# Nanobody edits at a helical site on a Bacteroidota toxin

The site studied on this Bacteroidota toxin posed a problem of mixed chemistry. Built mostly from helices, with a small contribution from a strand, it placed aromatic and aliphatic side chains among acidic and other polar ones. A binder had to cover nonpolar surface without leaving the neighbouring charges short of partners.

Target sequence: MPKYDFLISIKAKEDLQRIWEYTFENWSENQADDYYLSIVNKIEQICDHPFSGIDCDFIRAGYRKAWIKSHVIFYRLASNHTIEIIRILHQKQDVNPDLFL

Starting nanobody (VHH, 122 residues): QVQLQESGGGLVQAGGSLRLSCAVSGSISNILFTDWYRQAPGKQRELVASLNVLGITKYADSVKGRFTITRDNAKNTVYLQMNSLKPEDTAVYYCHARAKSRYNRDKIEKYWGQGTQVTVSS

A model of the two together, with the target as the first chain:
């Protein structure tokens, strides 16, 4: 029985679209699929262990982050046993609070 | 286990339209992508269009702007609308699904339909 469900924000869906398209255009469909699956699996791992991510207090209280390959998943715990996926950003991207408005 | 059944192929004049359907059954909640491939005689099978579970689409350059992939969740059916058809679109079209295994979360399983012939005459 999974402990948490998840929701993906509109911005995070756009992030995923860009990542998939970029990977497809620069490498291959198989690599884009594998990368997509790895992100989905990481989100499920977060749902199994919601506190496993690192606190991101400098962004906003309650936000956490977790790494998958070259990207960072930013998420928070919402009420009712739900994880909200806020953004999925490249690990080299400068991060500031405005990215989460 | 995912099962795919195509329909809607046939003979059409150049400039015409066809809509292919792919009825999807089985473990549909595990599907990550539903795709259309095609294979012309003597050529390699090529991706035509792809639609993932989040609604993200991808098209081959040769069909972009003419073909549209969509999904009807109520009917568990994926469509390929093919407009402005050209003789070079003649091929067997295959529905394809990429799904995670219900029994092994780290594996992707691939499923193929039987194929449907599309013939575009000049």
């Amino acid at each position: 029985m999974p402990k948490y469900d998840f929701l993906i924000s509109i911005k995070a869906k756009e992030d995923l679209q860009r990542i998939w398209e970029y990977t497809f255009e620069n490498w291959s469909e198989n690599q884009a699929d594998d990368y997509y699956l790895s992100i989905v699996n990481k989100i499920e791992q977060i749902c199994d262990h919601p506190f496993s991510g690192i606190d991101c207090d400098f962004i906003r209280a309650g936000y956490r982050k977790a790494w998958i390959k070259s990207h960072v998943i930013f998420y928070r715990l919402a009420s009712n046993h739900t994880i909200e996926i806020i953004r999925i950003l490249h690990q080299k991207q400068d991060v500031n609070p405005d990215l989460f408005l | 286990q995912v099962q795919l059944q195509e329909s809607g192929g046939g003979l059409v004049q150049a400039g015409g339209s066809l809509r292919l359907s792919c009825a999807v059954s089985g473990s549909i909640s595990n599907i990550l992508f539903t795709d259309w491939y095609r294979q012309a005689p003597g050529k390699q099978r090529e991706l035509v269009a792809s639609l993932n579970v989040l609604g993200i689409t991808k098209y081959a350059d040769s069909v972009k702007g003419r073909f549209t992939i969509t999904r009807d969740n109520a009917k568990n059916t994926v469509y390929l609308q093919m407009n402005s058809l050209k003789p070079e679109d003649t091929a067997v079209y295959y529905c394809h699904a990429r799904a995670k295994s219900r029994y092994n979360r780290d594996k992707i399983e691939k499923y193929w339909g039987q194929g449907t012939q599309v013939t575009v005459s000049s």

All structures and effects on binding described here came from computation, and none was measured. Residues are numbered sequentially along each chain, not by an antibody convention, and CDR1 to CDR3 are the nanobody's variable loops. Each step was compared with the parent sequence, meaning the best design up to that point.

## The surface around target Tyr36 and Glu44

Step 1 made the edit K100V in CDR3. The starting nanobody could not be placed reliably on the target, so its Lys100 had no assignable contacts. The edit was predicted to diminish binding. The placement remained uncertain with valine, leaving no contacts to explain the decline, and the starting sequence was retained.

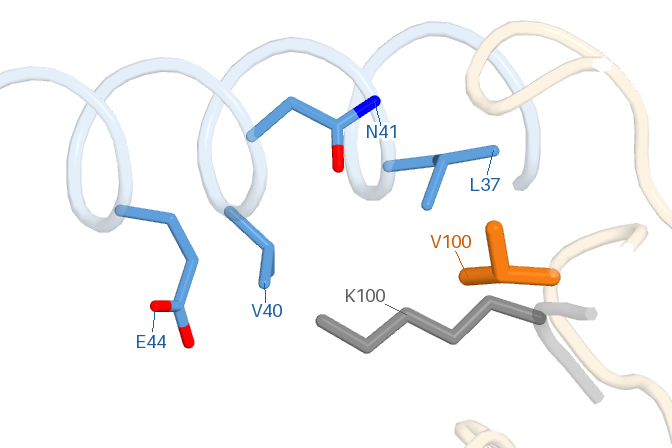
The K100V edit beside target Leu37, Asn41 and Glu44, with the old side chain in gray, the new one in orange and target residues in blue. Throughout, dashed lines are the polar contacts of just the one model drawn; the text goes by what most predictions agree on, which may be fewer bonds.

Step 2 changed the same unplaced lysine to arginine, K100R. This was predicted to boost binding, and the design became the parent sequence. The model now settled into a defined complex, in which binder Arg100 lay against target Leu37 and formed a salt bridge with Glu44. A long, positively charged side chain plausibly suited this spot, offering its hydrocarbon stem to the leucine and its tip to the carboxylate. Lysine shares those features, however, so they did not explain the advantage of arginine.

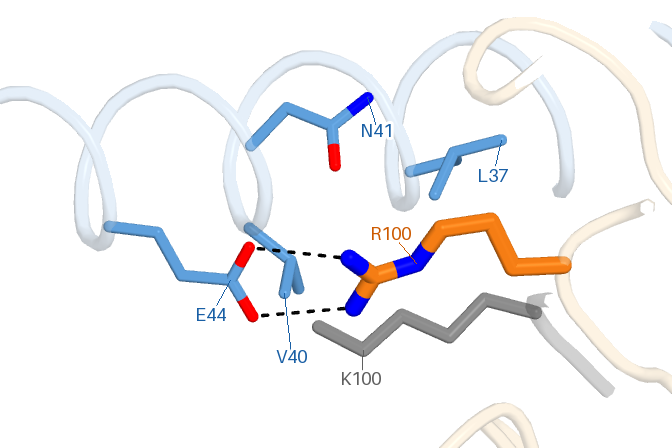
The K100R edit with target Leu37, Val40, Asn41 and Glu44.

Step 3 combined F33K in CDR1 with R105E in CDR3. Binder Phe33 had rested on target Tyr36, while binder Arg105 had made a backbone hydrogen bond to Asn41 and a salt bridge to Glu44. The pair was expected to hurt binding severely and was discarded. No reliable complex remained. Putting a charge in place of an aromatic contact could have been responsible, as could bringing one carboxylate toward another, and the two effects were not separated.

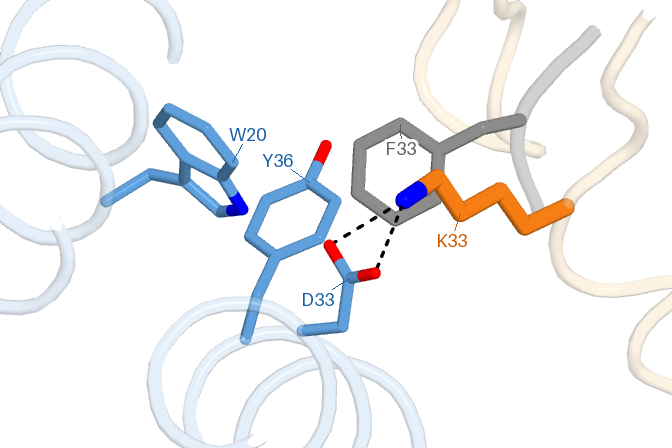
The F33K edit with target Trp20, Asp33 and Tyr36.

In step 4, T57V in CDR2 accompanied R105F. Binder Thr57 had no consistent partner on the target, and Arg105 again started from its contacts with target Asn41 and Glu44. The combination was predicted to be deleterious and was set aside. The nanobody's position once more became uncertain. A phenyl ring may have fitted poorly beside these polar target residues, although the loss of the threonine hydroxyl could also have mattered.

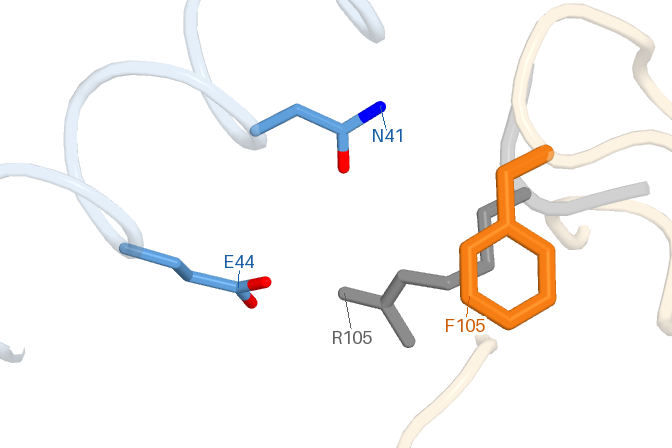
The R105F edit with target Asn41 and Glu44.

Step 5 paired F33L with K58G in CDR2. Binder Phe33 had contacted target Tyr36, whereas Lys58 had only grazed target Trp20. Binding was predicted to diminish sharply, so the parent sequence stood. The variant had no dependable binding orientation. Leucine may have been a poor substitute for a flat ring, or glycine may have loosened the backbone at the end of CDR2.

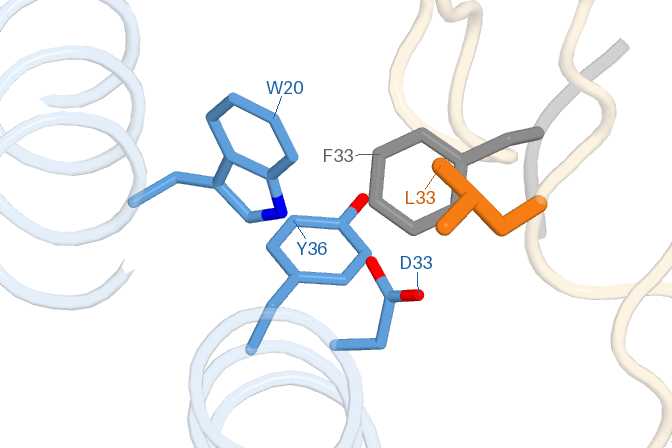
The F33L edit with target Trp20, Asp33 and Tyr36.

## The acidic pair of target Glu29 and Asp33

Step 6 introduced R98K in CDR3, where the binder's arginine had formed salt bridges with target Glu29 and Asp33 and also pressed against the latter. The edit was predicted to be beneficial and was carried forward. Lys98 preserved all of these contacts. Elsewhere, the binder's framework residue Tyr37 gained a hydrogen bond to target Glu29, and binder Thr57 gained a backbone hydrogen bond to target Gln17. The smaller charged group may have let the surfaces settle closer, even though binder Asp35 now sat near the similarly charged target Glu29.

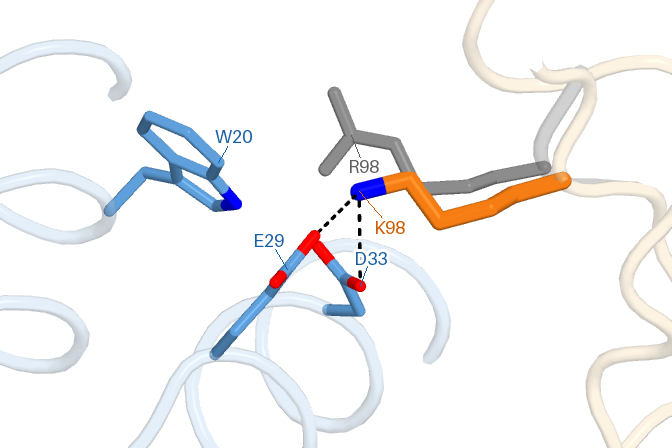
The R98K edit with target Trp20, Glu29 and Asp33.

Step 7 reversed the charge at that position with K98E, replacing the lysine that had bridged target Glu29 and Asp33. A large loss of binding was predicted, and Lys98 was kept. The glutamate lay close to both target carboxylates, turning attraction into likely repulsion. Together with the arginine and lysine variants, this single edit suggested that binder position 98 needed a positive charge.

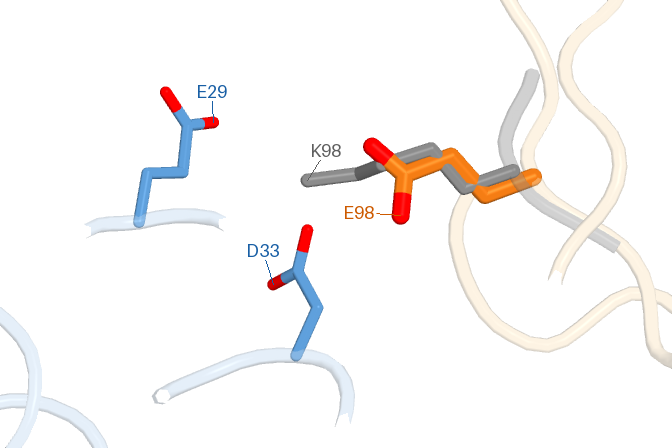
The K98E edit with target Glu29 and Asp33.

## The target surface facing CDR1 and CDR2

Step 8 enlarged two side chains, through L32F in CDR1 and N52Y in CDR2. Binder Leu32 had touched target Leu37, and binder Asn52 had lain against Tyr36 and hydrogen-bonded to it. These edits were expected to hurt and were not adopted. Phe32 contacted target Tyr36 in place of Leu37. Tyr52 reached target Trp20, adding packing and a hydrogen bond there, but lost the hydrogen bond to Tyr36. The new aromatic contacts apparently did not make up for those they displaced, though neither edit could be blamed individually.

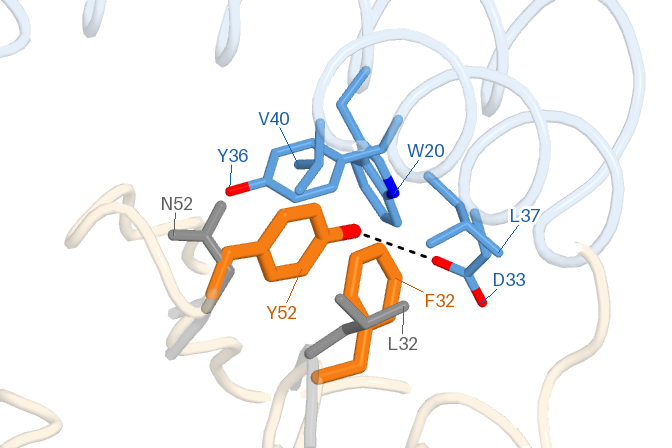
The N52Y and L32F edits with target Trp20, Tyr36 and Leu37.

Step 9 brought together T34M in CDR1 and L54F in CDR2. Binder Thr34 had made no lasting contact with the target, and Leu54 had touched target Ile8. The pair was predicted to boost binding greatly, and both edits entered the parent sequence. Phe54 spread across target Phe6, Ile8, Lys13, Leu16 and Tyr36, while Met34, like the threonine, had no regular partner. The hydrogen bond to target Gln17 passed from binder Thr57 to Asn52. Better filling of a largely hydrophobic pocket between the strand and the helices was the likeliest explanation, but an indirect contribution from Met34 was not excluded.

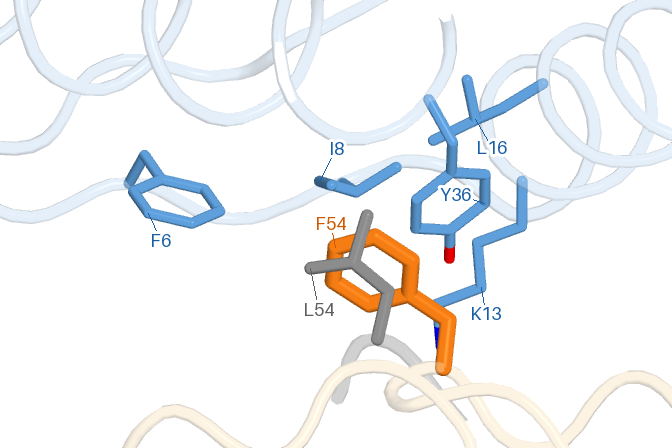
The L54F edit with target Phe6, Ile8, Lys13, Leu16 and Tyr36.

Step 10 tested F54A with K58R. Binder Phe54 had occupied that pocket, and Lys58 by now lay along target Trp20 and Glu21, with a salt bridge to Glu25. The combination was predicted to be strongly deleterious and was dropped. Ala54 made only a backbone hydrogen bond to target Tyr36, and Arg58 kept only the Trp20 contact. Binder Leu47 also lost target Phe24, and binder Asn52 lost Gln17. A new hydrogen bond from binder Arg105 to target Asn41 and the separation of binder Asp35 from target Glu29 did not compensate. The emptied pocket and the broken salt bridge were both plausible causes.

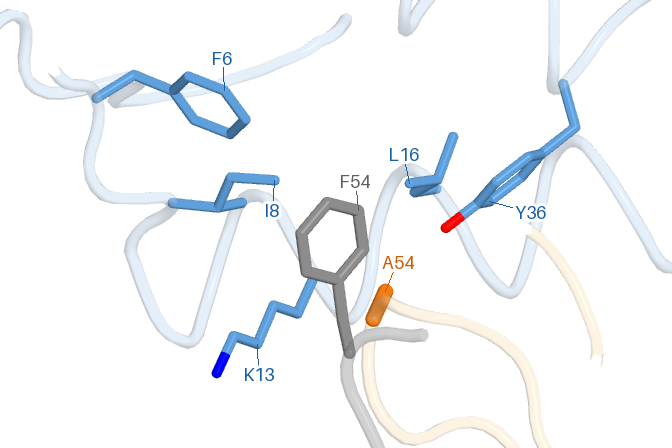
The F54A edit with target Phe6, Ile8, Lys13, Leu16 and Tyr36.

In step 11, S50R replaced a CDR2 serine that had been in marginal contact with target Trp20. The edit was predicted to diminish binding, and the serine stayed. Binder Arg50 formed salt bridges with target Glu29 and Asp33, and Phe54 gained contact with target Val40, but the framework residue Leu47 came away from target Phe24. Because binder Lys98 already served those acids, a second bulky cation may have added little while disturbing the nearby packing.

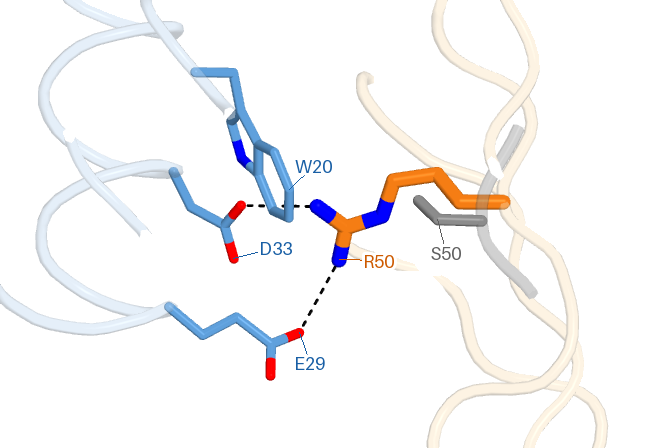
The S50R edit with target Trp20, Glu29 and Asp33.

Step 12 made two CDR2 edits, V53N and I56V. Binder Val53 had leaned on target Tyr36, and Ile56 on target Gln17. Together they were expected to help, and the variant became the parent sequence. Asn53 hydrogen-bonded to target Tyr36, Val56 maintained the Gln17 contact, and binder Leu32 now reached Tyr36 as well. Tyrosine offers a polar hydroxyl in addition to its ring, so an amide may have complemented it well. The share due to the shorter side chain at position 56 remained unknown.

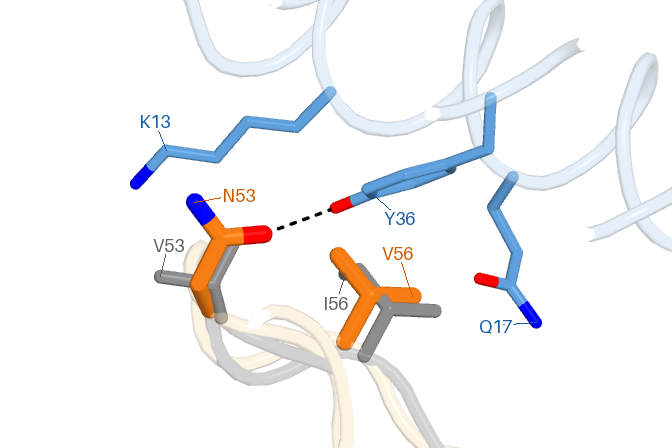
The I56V and V53N edits with target Lys13, Gln17 and Tyr36.

Step 13 applied F54I alone to the binder ring that contacted target Phe6, Ile8, Lys13, Leu16 and Tyr36. The change was predicted to be deleterious, and Phe54 was retained. Isoleucine reached only Ile8 and Lys13. Binder Asn52 lost its hydrogen bonds to target Gln17 and Tyr36, although binder Phe33 gained contact with target Asp33. As with leucine earlier, an aliphatic side chain covered less of the pocket, implying that size and shape mattered as well as hydrophobicity.

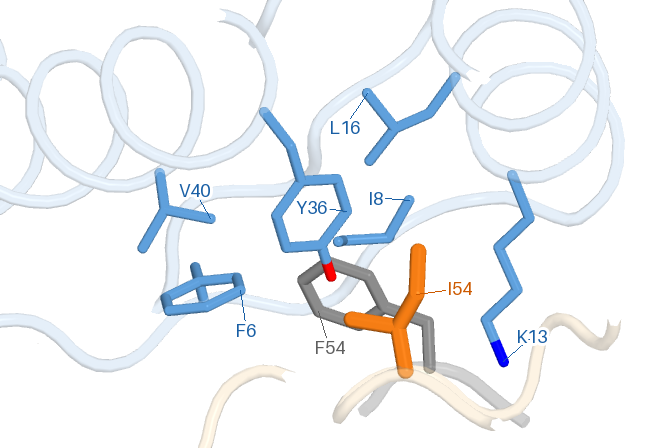
The F54I edit with target Phe6, Ile8, Lys13, Leu16 and Tyr36.

## The target stretch from Asn30 to Glu44

Step 14 placed aromatic residues in CDR3 with R100F and K110Y. Binder Arg100 had contacted target Leu37, hydrogen-bonded to Asn41 and paired with Glu44, while binder Lys110 had hydrogen-bonded to Asn30. The edits were expected to hurt binding and were not kept. Phe100 preserved only the Leu37 contact, and Tyr110 bonded to target Asp33 instead of Asn30. Removing two positive charges opposite an acidic surface probably contributed, but the cost could not be divided between them.

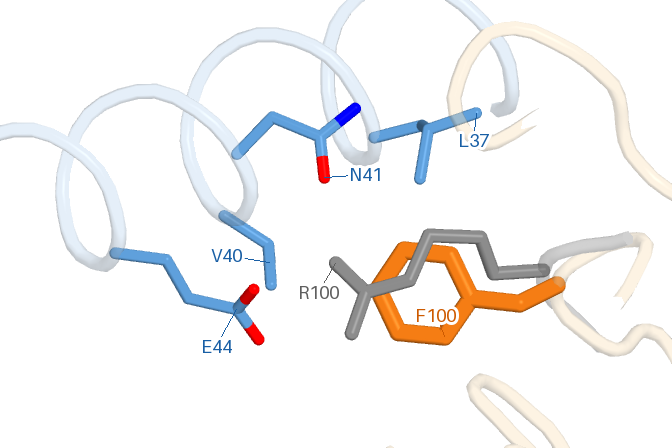
The R100F edit with target Leu37, Asn41 and Glu44.

Step 15 restored the original lysine with R100K, replacing the arginine that engaged target Leu37, Asn41 and Glu44. The edit was predicted to be neutral, and the parent sequence kept Arg100. Lysine reproduced each of those interactions. The advantage of arginine in step 2 therefore seemed to depend on the rest of the sequence, since either long cation served in this more developed interface.

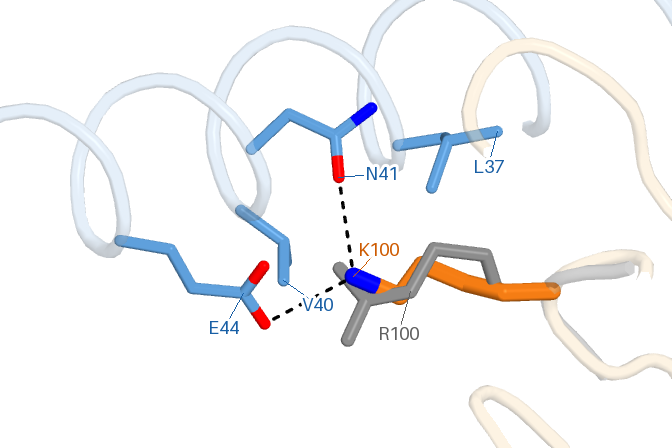
The R100K edit with target Leu37, Asn41 and Glu44.

Step 16 examined R105H, at the binder arginine with a backbone hydrogen bond to target Asn41 and a salt bridge to Glu44. Predicted binding was essentially unchanged, and the arginine remained. His105 kept the backbone bond but not the salt bridge. That bridge thus appeared dispensable, perhaps because binder Arg100 also paired with target Glu44. Its loss alone was therefore a doubtful explanation for steps 3 and 4.

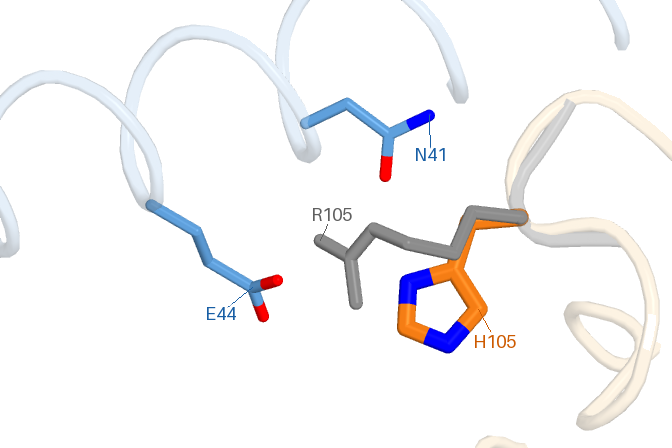
The R105H edit with target Asn41 and Glu44.

Step 17 combined L32M and F33Y in CDR1. Binder Leu32 had lain against target Tyr36 and Leu37, and binder Phe33 against Trp20 and Tyr36. The pair was predicted to diminish binding markedly and was rejected. Both new residues kept the same partners. Binder Phe54 even gained a backbone hydrogen bond to target Lys13 and contact with Val40, and binder Asp35 moved away from target Glu29. The contacts did not explain the loss, although burial of the tyrosine hydroxyl or the flexibility of methionine might have played a part.

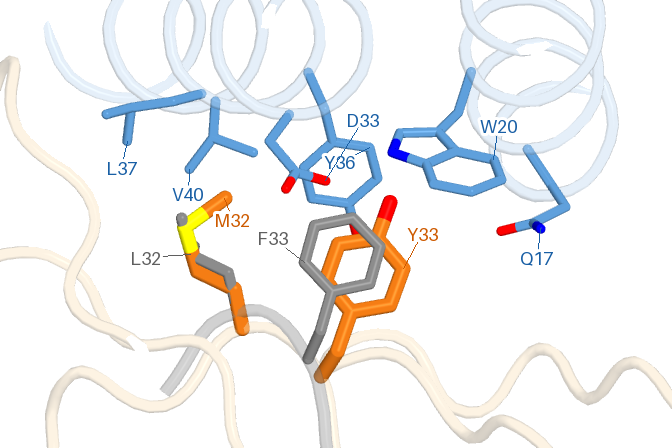
The F33Y and L32M edits with target Trp20, Tyr36 and Leu37.

## The interface as a whole

The best design was the one from step 12, which carried T34M, V53N, L54F, I56V, R98K and K100R. It was predicted to bind far better than the starting nanobody, and its interface was modelled with confidence.

Final sequence: QVQLQESGGGLVQAGGSLRLSCAVSGSISNILFMDWYRQAPGKQRELVASLNNFGVTKYADSVKGRFTITRDNAKNTVYLQMNSLKPEDTAVYYCHAKARSRYNRDKIEKYWGQGTQVTVSS

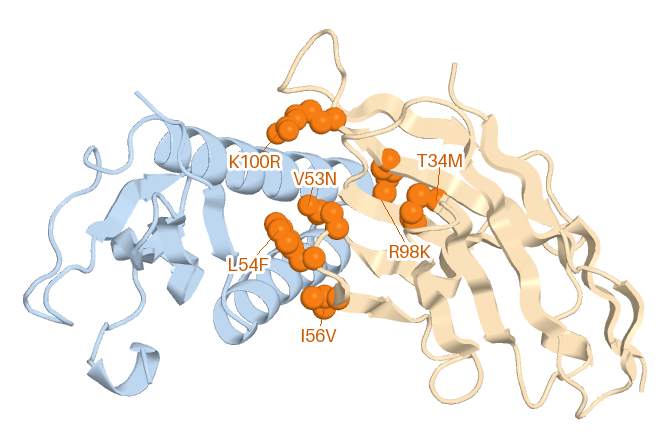
The final complex, with the target in pale blue, the binder in pale orange and side chains that differ from the start as orange spheres.

The predictions favored a binder with nonpolar and hydrogen-bonding groups around target Tyr36 and positive charges at selected acidic sites. The clearest preferences were for phenylalanine at binder position 54, filling the pocket by target Phe6, Ile8 and Leu16, and for a cation at position 98, preferably lysine, between target Glu29 and Asp33. Position 100 suited arginine or lysine, spanning target Leu37, Asn41 and Glu44, while position 105 accepted arginine or histidine.

Paired edits gave less direct support for keeping binder Leu32 and Phe33 against target Tyr36, Asn52 and Asn53 as its hydrogen-bond partners, and Lys58 by target Glu25. The predictions disfavored an acid at binder position 98, smaller side chains at 54, an additional arginine at 50, and the tested combinations that replaced CDR3 cations with phenylalanine or tyrosine. Added salt bridges or aromatic contacts were not expected to help when they came at the expense of the existing fit.